# Fitting a minibinder to the helices of PTO0204

How does a small protein cover a greasy patch surrounded by charges? That is the problem posed by PTO0204, a DNA-binding protein from Picrophilus torridus. Its site offers leucine, isoleucine and valine side chains, bordered by polar amides and several arginines.

Target sequence: MDRDDELDEIRRRKMAEYQNMMQERAYEEEQKKAAAEEEARRQQILRQILSPEARERLSRLKLVRPDLVENVENQLIQLAGMGRINKVISDNELKSILLRLTENRHETRIERR

Starting binder: SGLTVEEQKERIVRAADDKERAARIVETLLEMLPEDDTEAIQRLYVAYEILMFLAEKERAEAQ

Predicted starting complex, target first:
């Protein structure tokens, strides 16, 4: 292998390394964009089915009960996608739903004995 | 938009009945879950309470 062949091989390797780096960068940016679009669609659905005051209540509750809020949001989105939510849910209605979830959970399981 | 008031009320009651029927199916699924599968129980229980509440509110509004 003469000197010109060695330089050509080094040049090809550096070009390939650069192309791989740019491909990985593009893939990472595509992943970030897809995640942002999914979150935007999720929030758009929540805005359609929850009043502004109800959304604010969930945001406040998420600070202390994040698992509960995430579960409620997921089920609301799923039910909306199935056509089971026909109205905007008011703050009072959401508060009533949350009260049922925190008050009756243990009694429902106990009473089935 | 050619529905009478009574026809609109009947559509609302039917929607409430459909939600209650779905909630009863979820309730049956809850009874079948192992008691230690707490995340699945919580998920189905949240769906149940949302459906029942909305059905109750819709039925009350159609009265």

The 63-residue binder meets this site mainly through its third helix and serves as our first lead. Each design mutates the current lead and is compared with it. All structures and binding effects here are computed, and only experiments could confirm them.

## 1. Position 58

The binder's Glu58, on helix 3, only grazes target Asn86. What does tyrosine in its place do?

Predicted binding stays about the same, so we keep the starting design. The tyrosine lies against target Asn86 and Lys87 and hydrogen-bonds to their backbone, a reminder that added contacts need not bring a net gain.

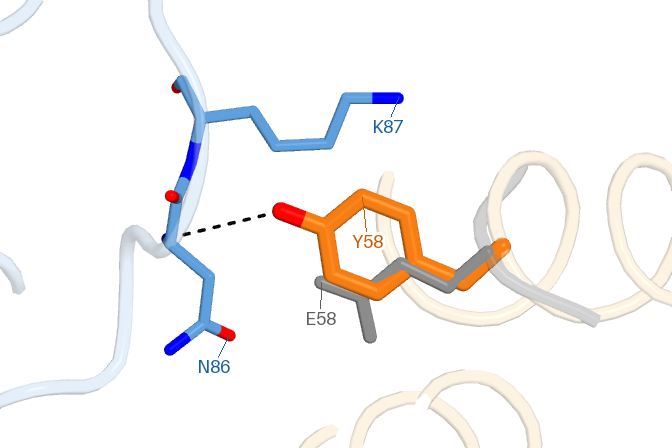
Tyrosine (orange) in place of Glu58 (gray), with target Asn86 and Lys87 in blue. These views use one predicted model apiece and draw its polar contacts as dashes; the text goes by what most predictions agree on, which may be fewer bonds.

## 2. Position 36

Asp36 sits in a binder loop, with no lasting target contact. Can asparagine in its place matter?

The mutation is expected to help, and this design becomes the current lead. Asn36 also stays off the target, although binder Tyr45 gains contact with target Ile110. Removing the charge may act indirectly, but the contacts leave the cause unclear.

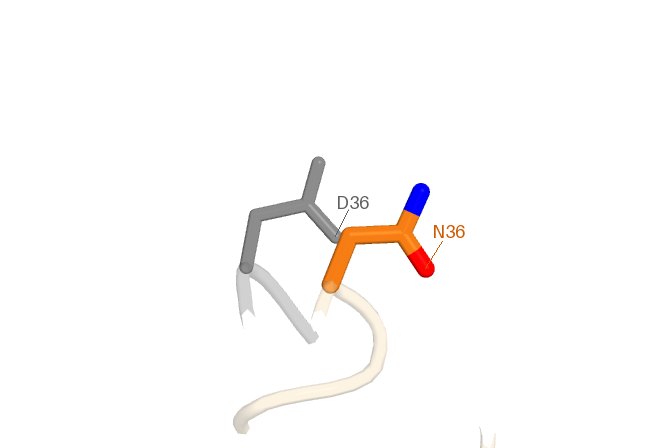
Asparagine in place of Asp36, with no target residue near enough to draw.

## 3. Position 49

On helix 3, Glu49 rests against target Arg100 and Leu101. What follows from arginine in its place?

The predicted effect is strongly negative, and the lead stands. No reliable bound arrangement emerges. Repulsion from target Arg100 is a plausible cause, at least with the rest of the interface as it is here.

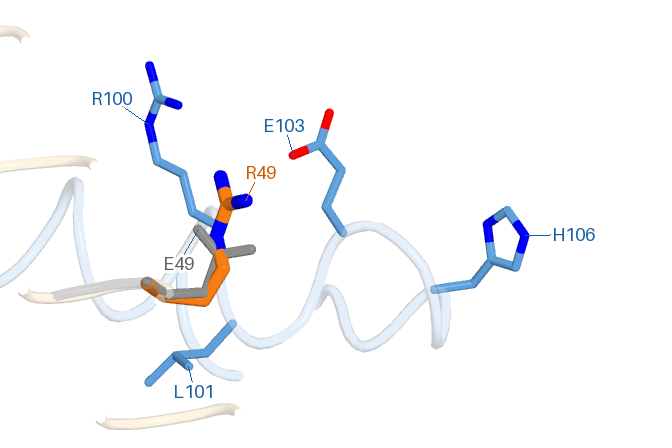
Arginine in place of Glu49, with target Arg100, Leu101, Glu103 and His106.

## 4. Position 43

Arg43, also on helix 3, brushes target Asn71 and Gln75. How does glutamate fare in its place?

This design is expected to be a weaker binder and is set aside. Glu43 brushes the same pair, so local contacts explain little. Elsewhere, binder Lys19 and Tyr45 change partners, with Tyr45 leaving target His106 and Ile110.

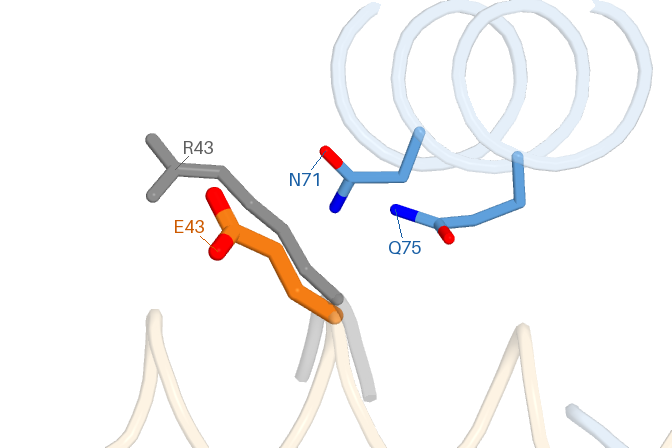
Glutamate in place of Arg43, beside target Asn71 and Gln75.

## 5. Positions 42, 51 and 53

Along helix 3, Gln42 makes a backbone hydrogen bond to target Asn71, Leu51 touches target Leu79 and Arg84, and Phe53 covers target Glu93, Ser96, Ile97 and Arg100. What about asparagine in place of Gln42, aspartate in place of Leu51 and histidine in place of Phe53?

Together they are expected to hurt badly, and we keep none. The binder can no longer be placed with confidence. Putting charged or polar groups against hydrophobic surface is the likely cost, though no single mutation can be blamed.

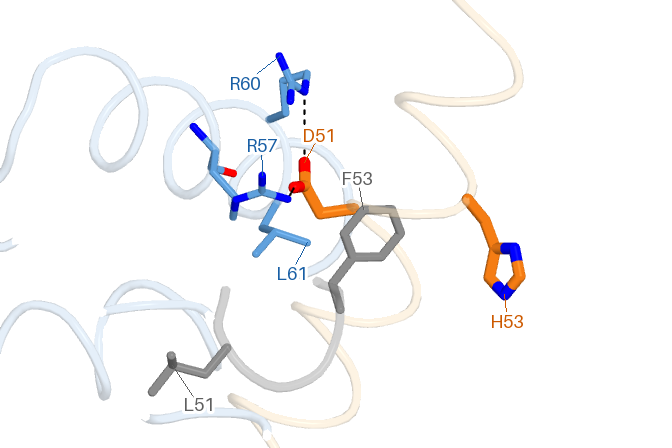
Aspartate in place of Leu51 and histidine in place of Phe53, with the old binder overlaid on the new pose and target Arg57, Arg60 and Leu61 drawn.

## 6. Position 19

From helix 2, Lys19 hydrogen-bonds to target Asn86. What happens with glutamate in its place?

The predicted effect is negative, so lysine stays. Glu19 finds no stable partner, and the binder shifts, bringing its N-terminal region to target Thr108 and Arg112 while its Ala47 leaves target Gln75. Losing the lysine's hydrogen bond may matter in this arrangement.

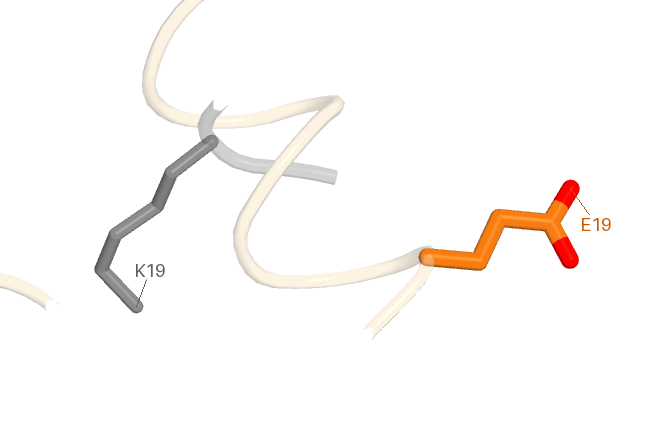
Glutamate in place of Lys19, with the old binder overlaid on the new pose and no target residue close enough to show.

## 7. Positions 43, 47 and 49

Binder Arg43 skims target Asn71 and Gln75, binder Ala47 touches target Gln75, and binder Glu49 meets target Arg100 and Leu101. What if we combine glutamate in place of Arg43, phenylalanine in place of Ala47 and arginine in place of Glu49?

A much weaker binder is expected, and the lead is unchanged. The modelled complex is too uncertain to interpret. Two of these mutations are already predicted to hurt individually, so we learn little about the phenylalanine.

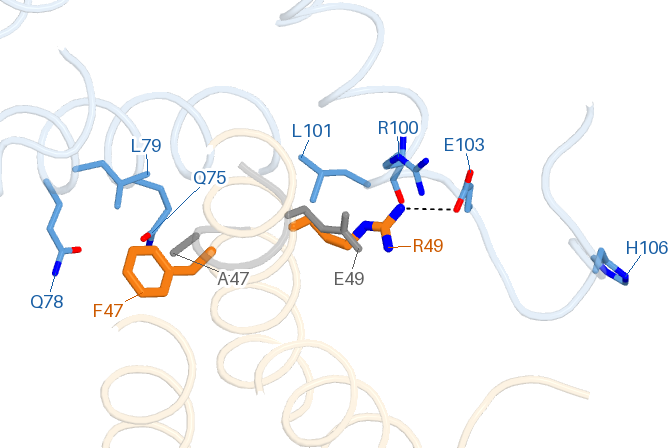
Arginine in place of Glu49 and phenylalanine in place of Ala47, with target Gln75, Gln78, Leu79, Arg100, Leu101, Glu103 and His106.

## 8. Positions 34, 43 and 47

Pro34 ends helix 2 without engaging the target, while binder Arg43 and Ala47 both lie by target Gln75. How about arginine in place of Pro34, glutamate in place of Arg43 and phenylalanine in place of Ala47?

The predicted effect is strongly positive, and all three enter the current lead. Phe47 reaches beyond target Gln75 to Leu79 and Met82, whereas Arg34 and Glu43 gain no partners. The binder shifts, losing its Lys19 hydrogen bond, but its Glu6 now hydrogen-bonds to target Gln78 and its Lys9 to target Gln75 and Gln78. A ring covering hydrophobic surface that alanine cannot reach is the likeliest explanation, although no design isolates it.

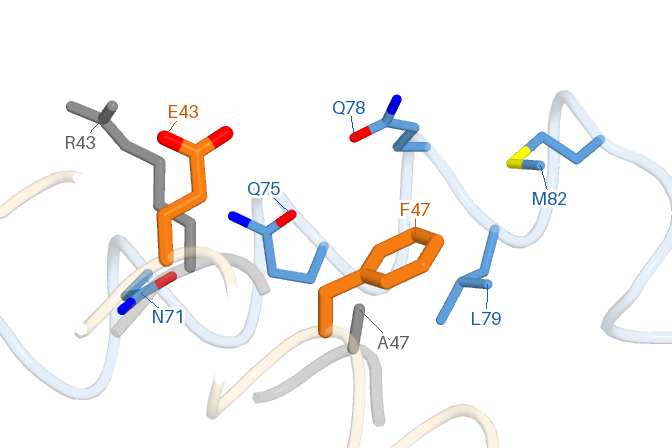
Phenylalanine in place of Ala47 and glutamate in place of Arg43, with target Asn71, Gln75, Gln78, Leu79 and Met82.

## 9. Positions 6, 14 and 49

On helix 1, Glu6 hydrogen-bonds to target Gln78 and Arg14 has no regular target partner. Binder Glu49 now touches target Leu101 and hydrogen-bonds to target Asn104. What comes of glutamine in place of Glu6, alanine in place of Arg14 and arginine in place of Glu49?

Little change is predicted, and the lead holds. Gln6 keeps the hydrogen bond, while Arg49 lies against target Arg100 and Leu101 despite the like charge. Perhaps the remodelled interface, or the accompanying mutations, offset a repulsion that earlier looked costly.

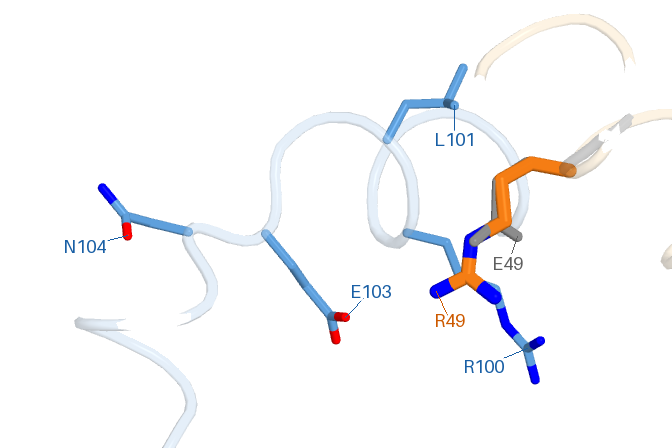
Arginine in place of Glu49, with target Arg100, Leu101, Glu103 and Asn104.

## 10. Positions 21, 34 and 49

Arg21 and Arg34, on helix 2, make no persistent target contact, while Glu49 meets target Leu101 and Asn104. Where do lysine in place of Arg21, proline in place of Arg34 and glutamine in place of Glu49 take us?

The predicted effect is roughly neutral, so none is adopted. Gln49 rests on target Arg100 and Leu101, and the other two remain unengaged. This suggests that neither Arg34 nor a negative charge at position 49 is essential to this lead.

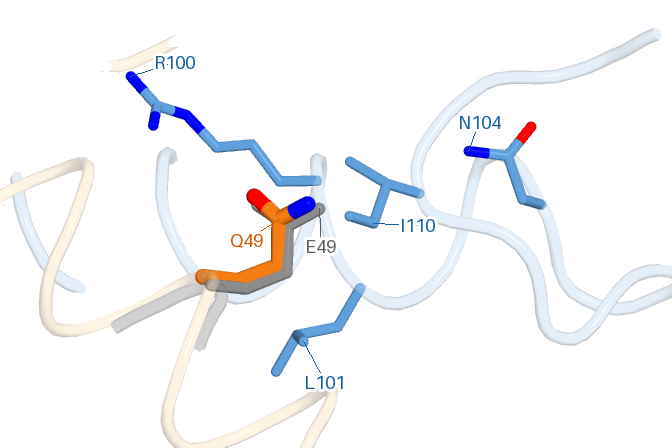
Glutamine in place of Glu49, with target Arg100, Leu101, Asn104 and Ile110.

## 11. Position 43

The binder's Glu43 has only marginal contact with target Asn71 and Gln75. Does the shorter aspartate in its place make a difference?

It is expected to bind about equally well, and glutamate stays. Asp43 hydrogen-bonds to target Asn71, but binder Gln42 loses its backbone bond to that residue, so the two changes may cancel.

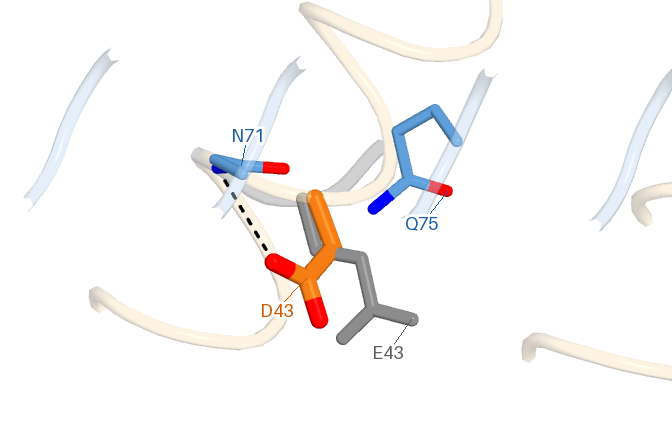
Aspartate in place of Glu43, beside target Asn71 and Gln75.

## 12. Position 21

Arg21, on helix 2, still has no settled contact with the target. What does alanine in its place do?

It is expected to help slightly, and the current lead now carries it. No contacts change to explain this. Removing a positive charge may ease distant repulsion from an arginine-rich site, but that is conjecture.

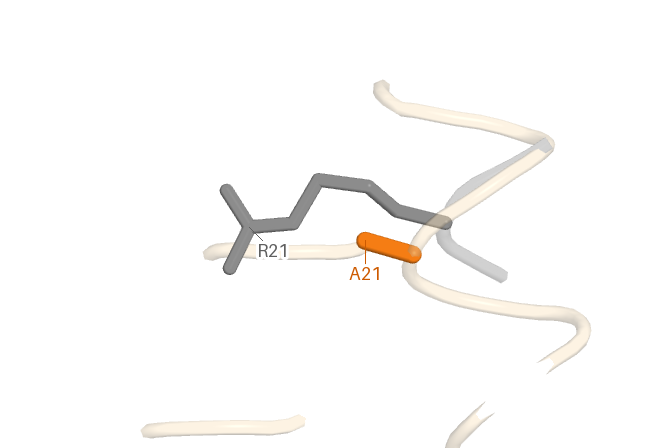
Alanine in place of Arg21, with no target residue within drawing range.

## 13. Positions 30, 37 and 42

Leu30 on helix 2 is off the interface, the loop's Asp37 grazes target Arg109, and binder Gln42 makes its backbone bond to target Asn71. What should we expect from histidine in place of Leu30, glutamate in place of Asp37 and threonine in place of Gln42?

Predicted binding hardly moves, and the lead remains. His30 meets target Ile110 and Glu37 forms a salt bridge with target Arg105, but Thr42 lacks the backbone bond. Gains and losses plausibly balance.

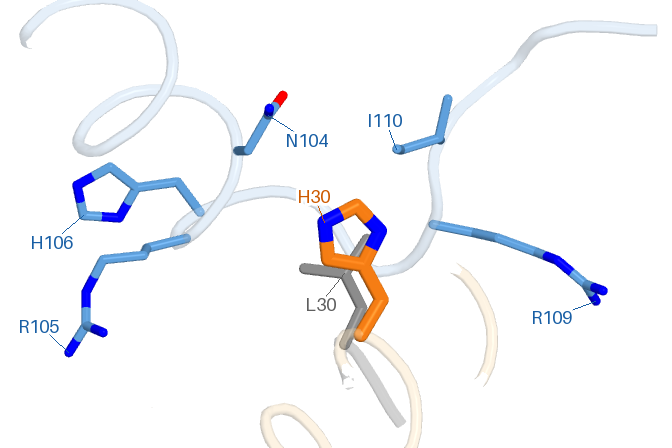
Histidine in place of Leu30, with target Asn104, Arg105, His106, Arg109 and Ile110.

## 14. Position 32

Met32, on helix 2, makes no sustained target contact. How does the binder take arginine in its place?

This is expected to be a far weaker binder, so methionine stays. Arg32 does not engage the target either, yet binder Glu6 and Lys9 lose their hydrogen bonds to the target's glutamines. Methionine may support the internal packing that positions helix 1, a job poorly suited to a charged side chain.

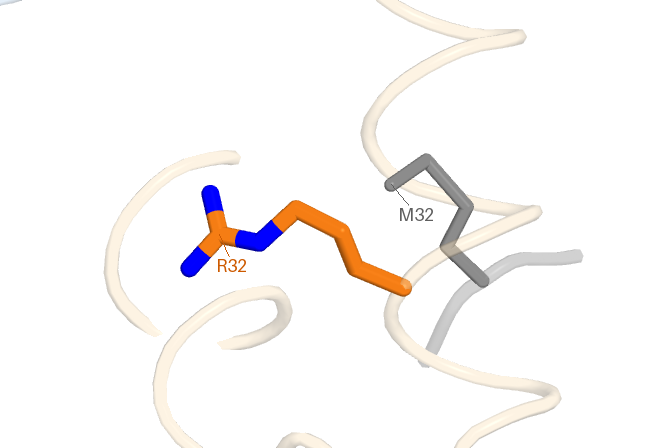
Arginine in place of Met32, with the old binder overlaid on the new pose and no target residue near enough to appear.

## 15. Positions 30, 37 and 49

In the binder, Leu30 lacks a target partner, Asp37 skims target Arg109, and Glu49 lies on target Arg100 and Leu101. What results from glutamate in place of Leu30, glycine in place of Asp37 and glutamine in place of Glu49?

The combination is expected to hurt and is dropped. Glu30 just reaches target Asn104, Gly37 has no lasting contact, and Gln49 keeps both neighbors, while binder Leu54 loses target Ile85. Since design 10 tolerates Gln49, altered helix packing or a looser loop seems more likely at fault, though neither is tested alone.

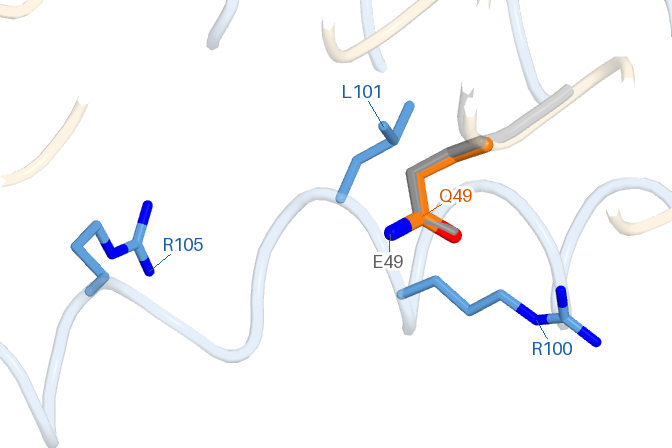
Glutamine in place of Glu49, with target Arg100, Leu101 and Arg105.

## What does this target want?

Design 12 is the best overall and is expected to be a far stronger binder than the start. It carries Ala21, Arg34, Asn36, Glu43 and Phe47.

Final sequence: SGLTVEEQKERIVRAADDKEAAARIVETLLEMLRENDTEAIQELYVFYEILMFLAEKERAEAQ

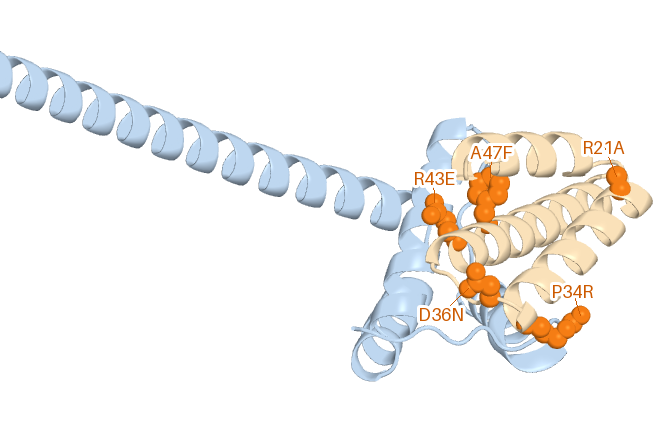
The final complex, with the target pale blue, the binder pale orange and side chains that differ from the start as orange spheres.

The predictions favor a hydrophobic face on helix 3. Aliphatic Val46, Ile50, Leu51 and Leu54 together cover target Val72, Leu76, Leu79 and Ile85. Aromatic rings extend that face, with Tyr45 on target Leu101, Phe47 on target Leu79 and Met82, and Phe53 on target Ile97.

Around it, they favor polar partners. Binder Glu6 and Lys9 hydrogen-bond to the target's glutamines, while binder Glu56, Lys57 and Glu61 form salt bridges with target Arg100, Glu93 and Lys87, respectively.

They argue against making binder positions 51 and 53 polar together, and against arginine at position 32, even though it lies off the interface. Arginine at position 49 is risky, with a predicted cost that depends on the rest of the design. Extra contacts at the rim often leave predicted binding unchanged.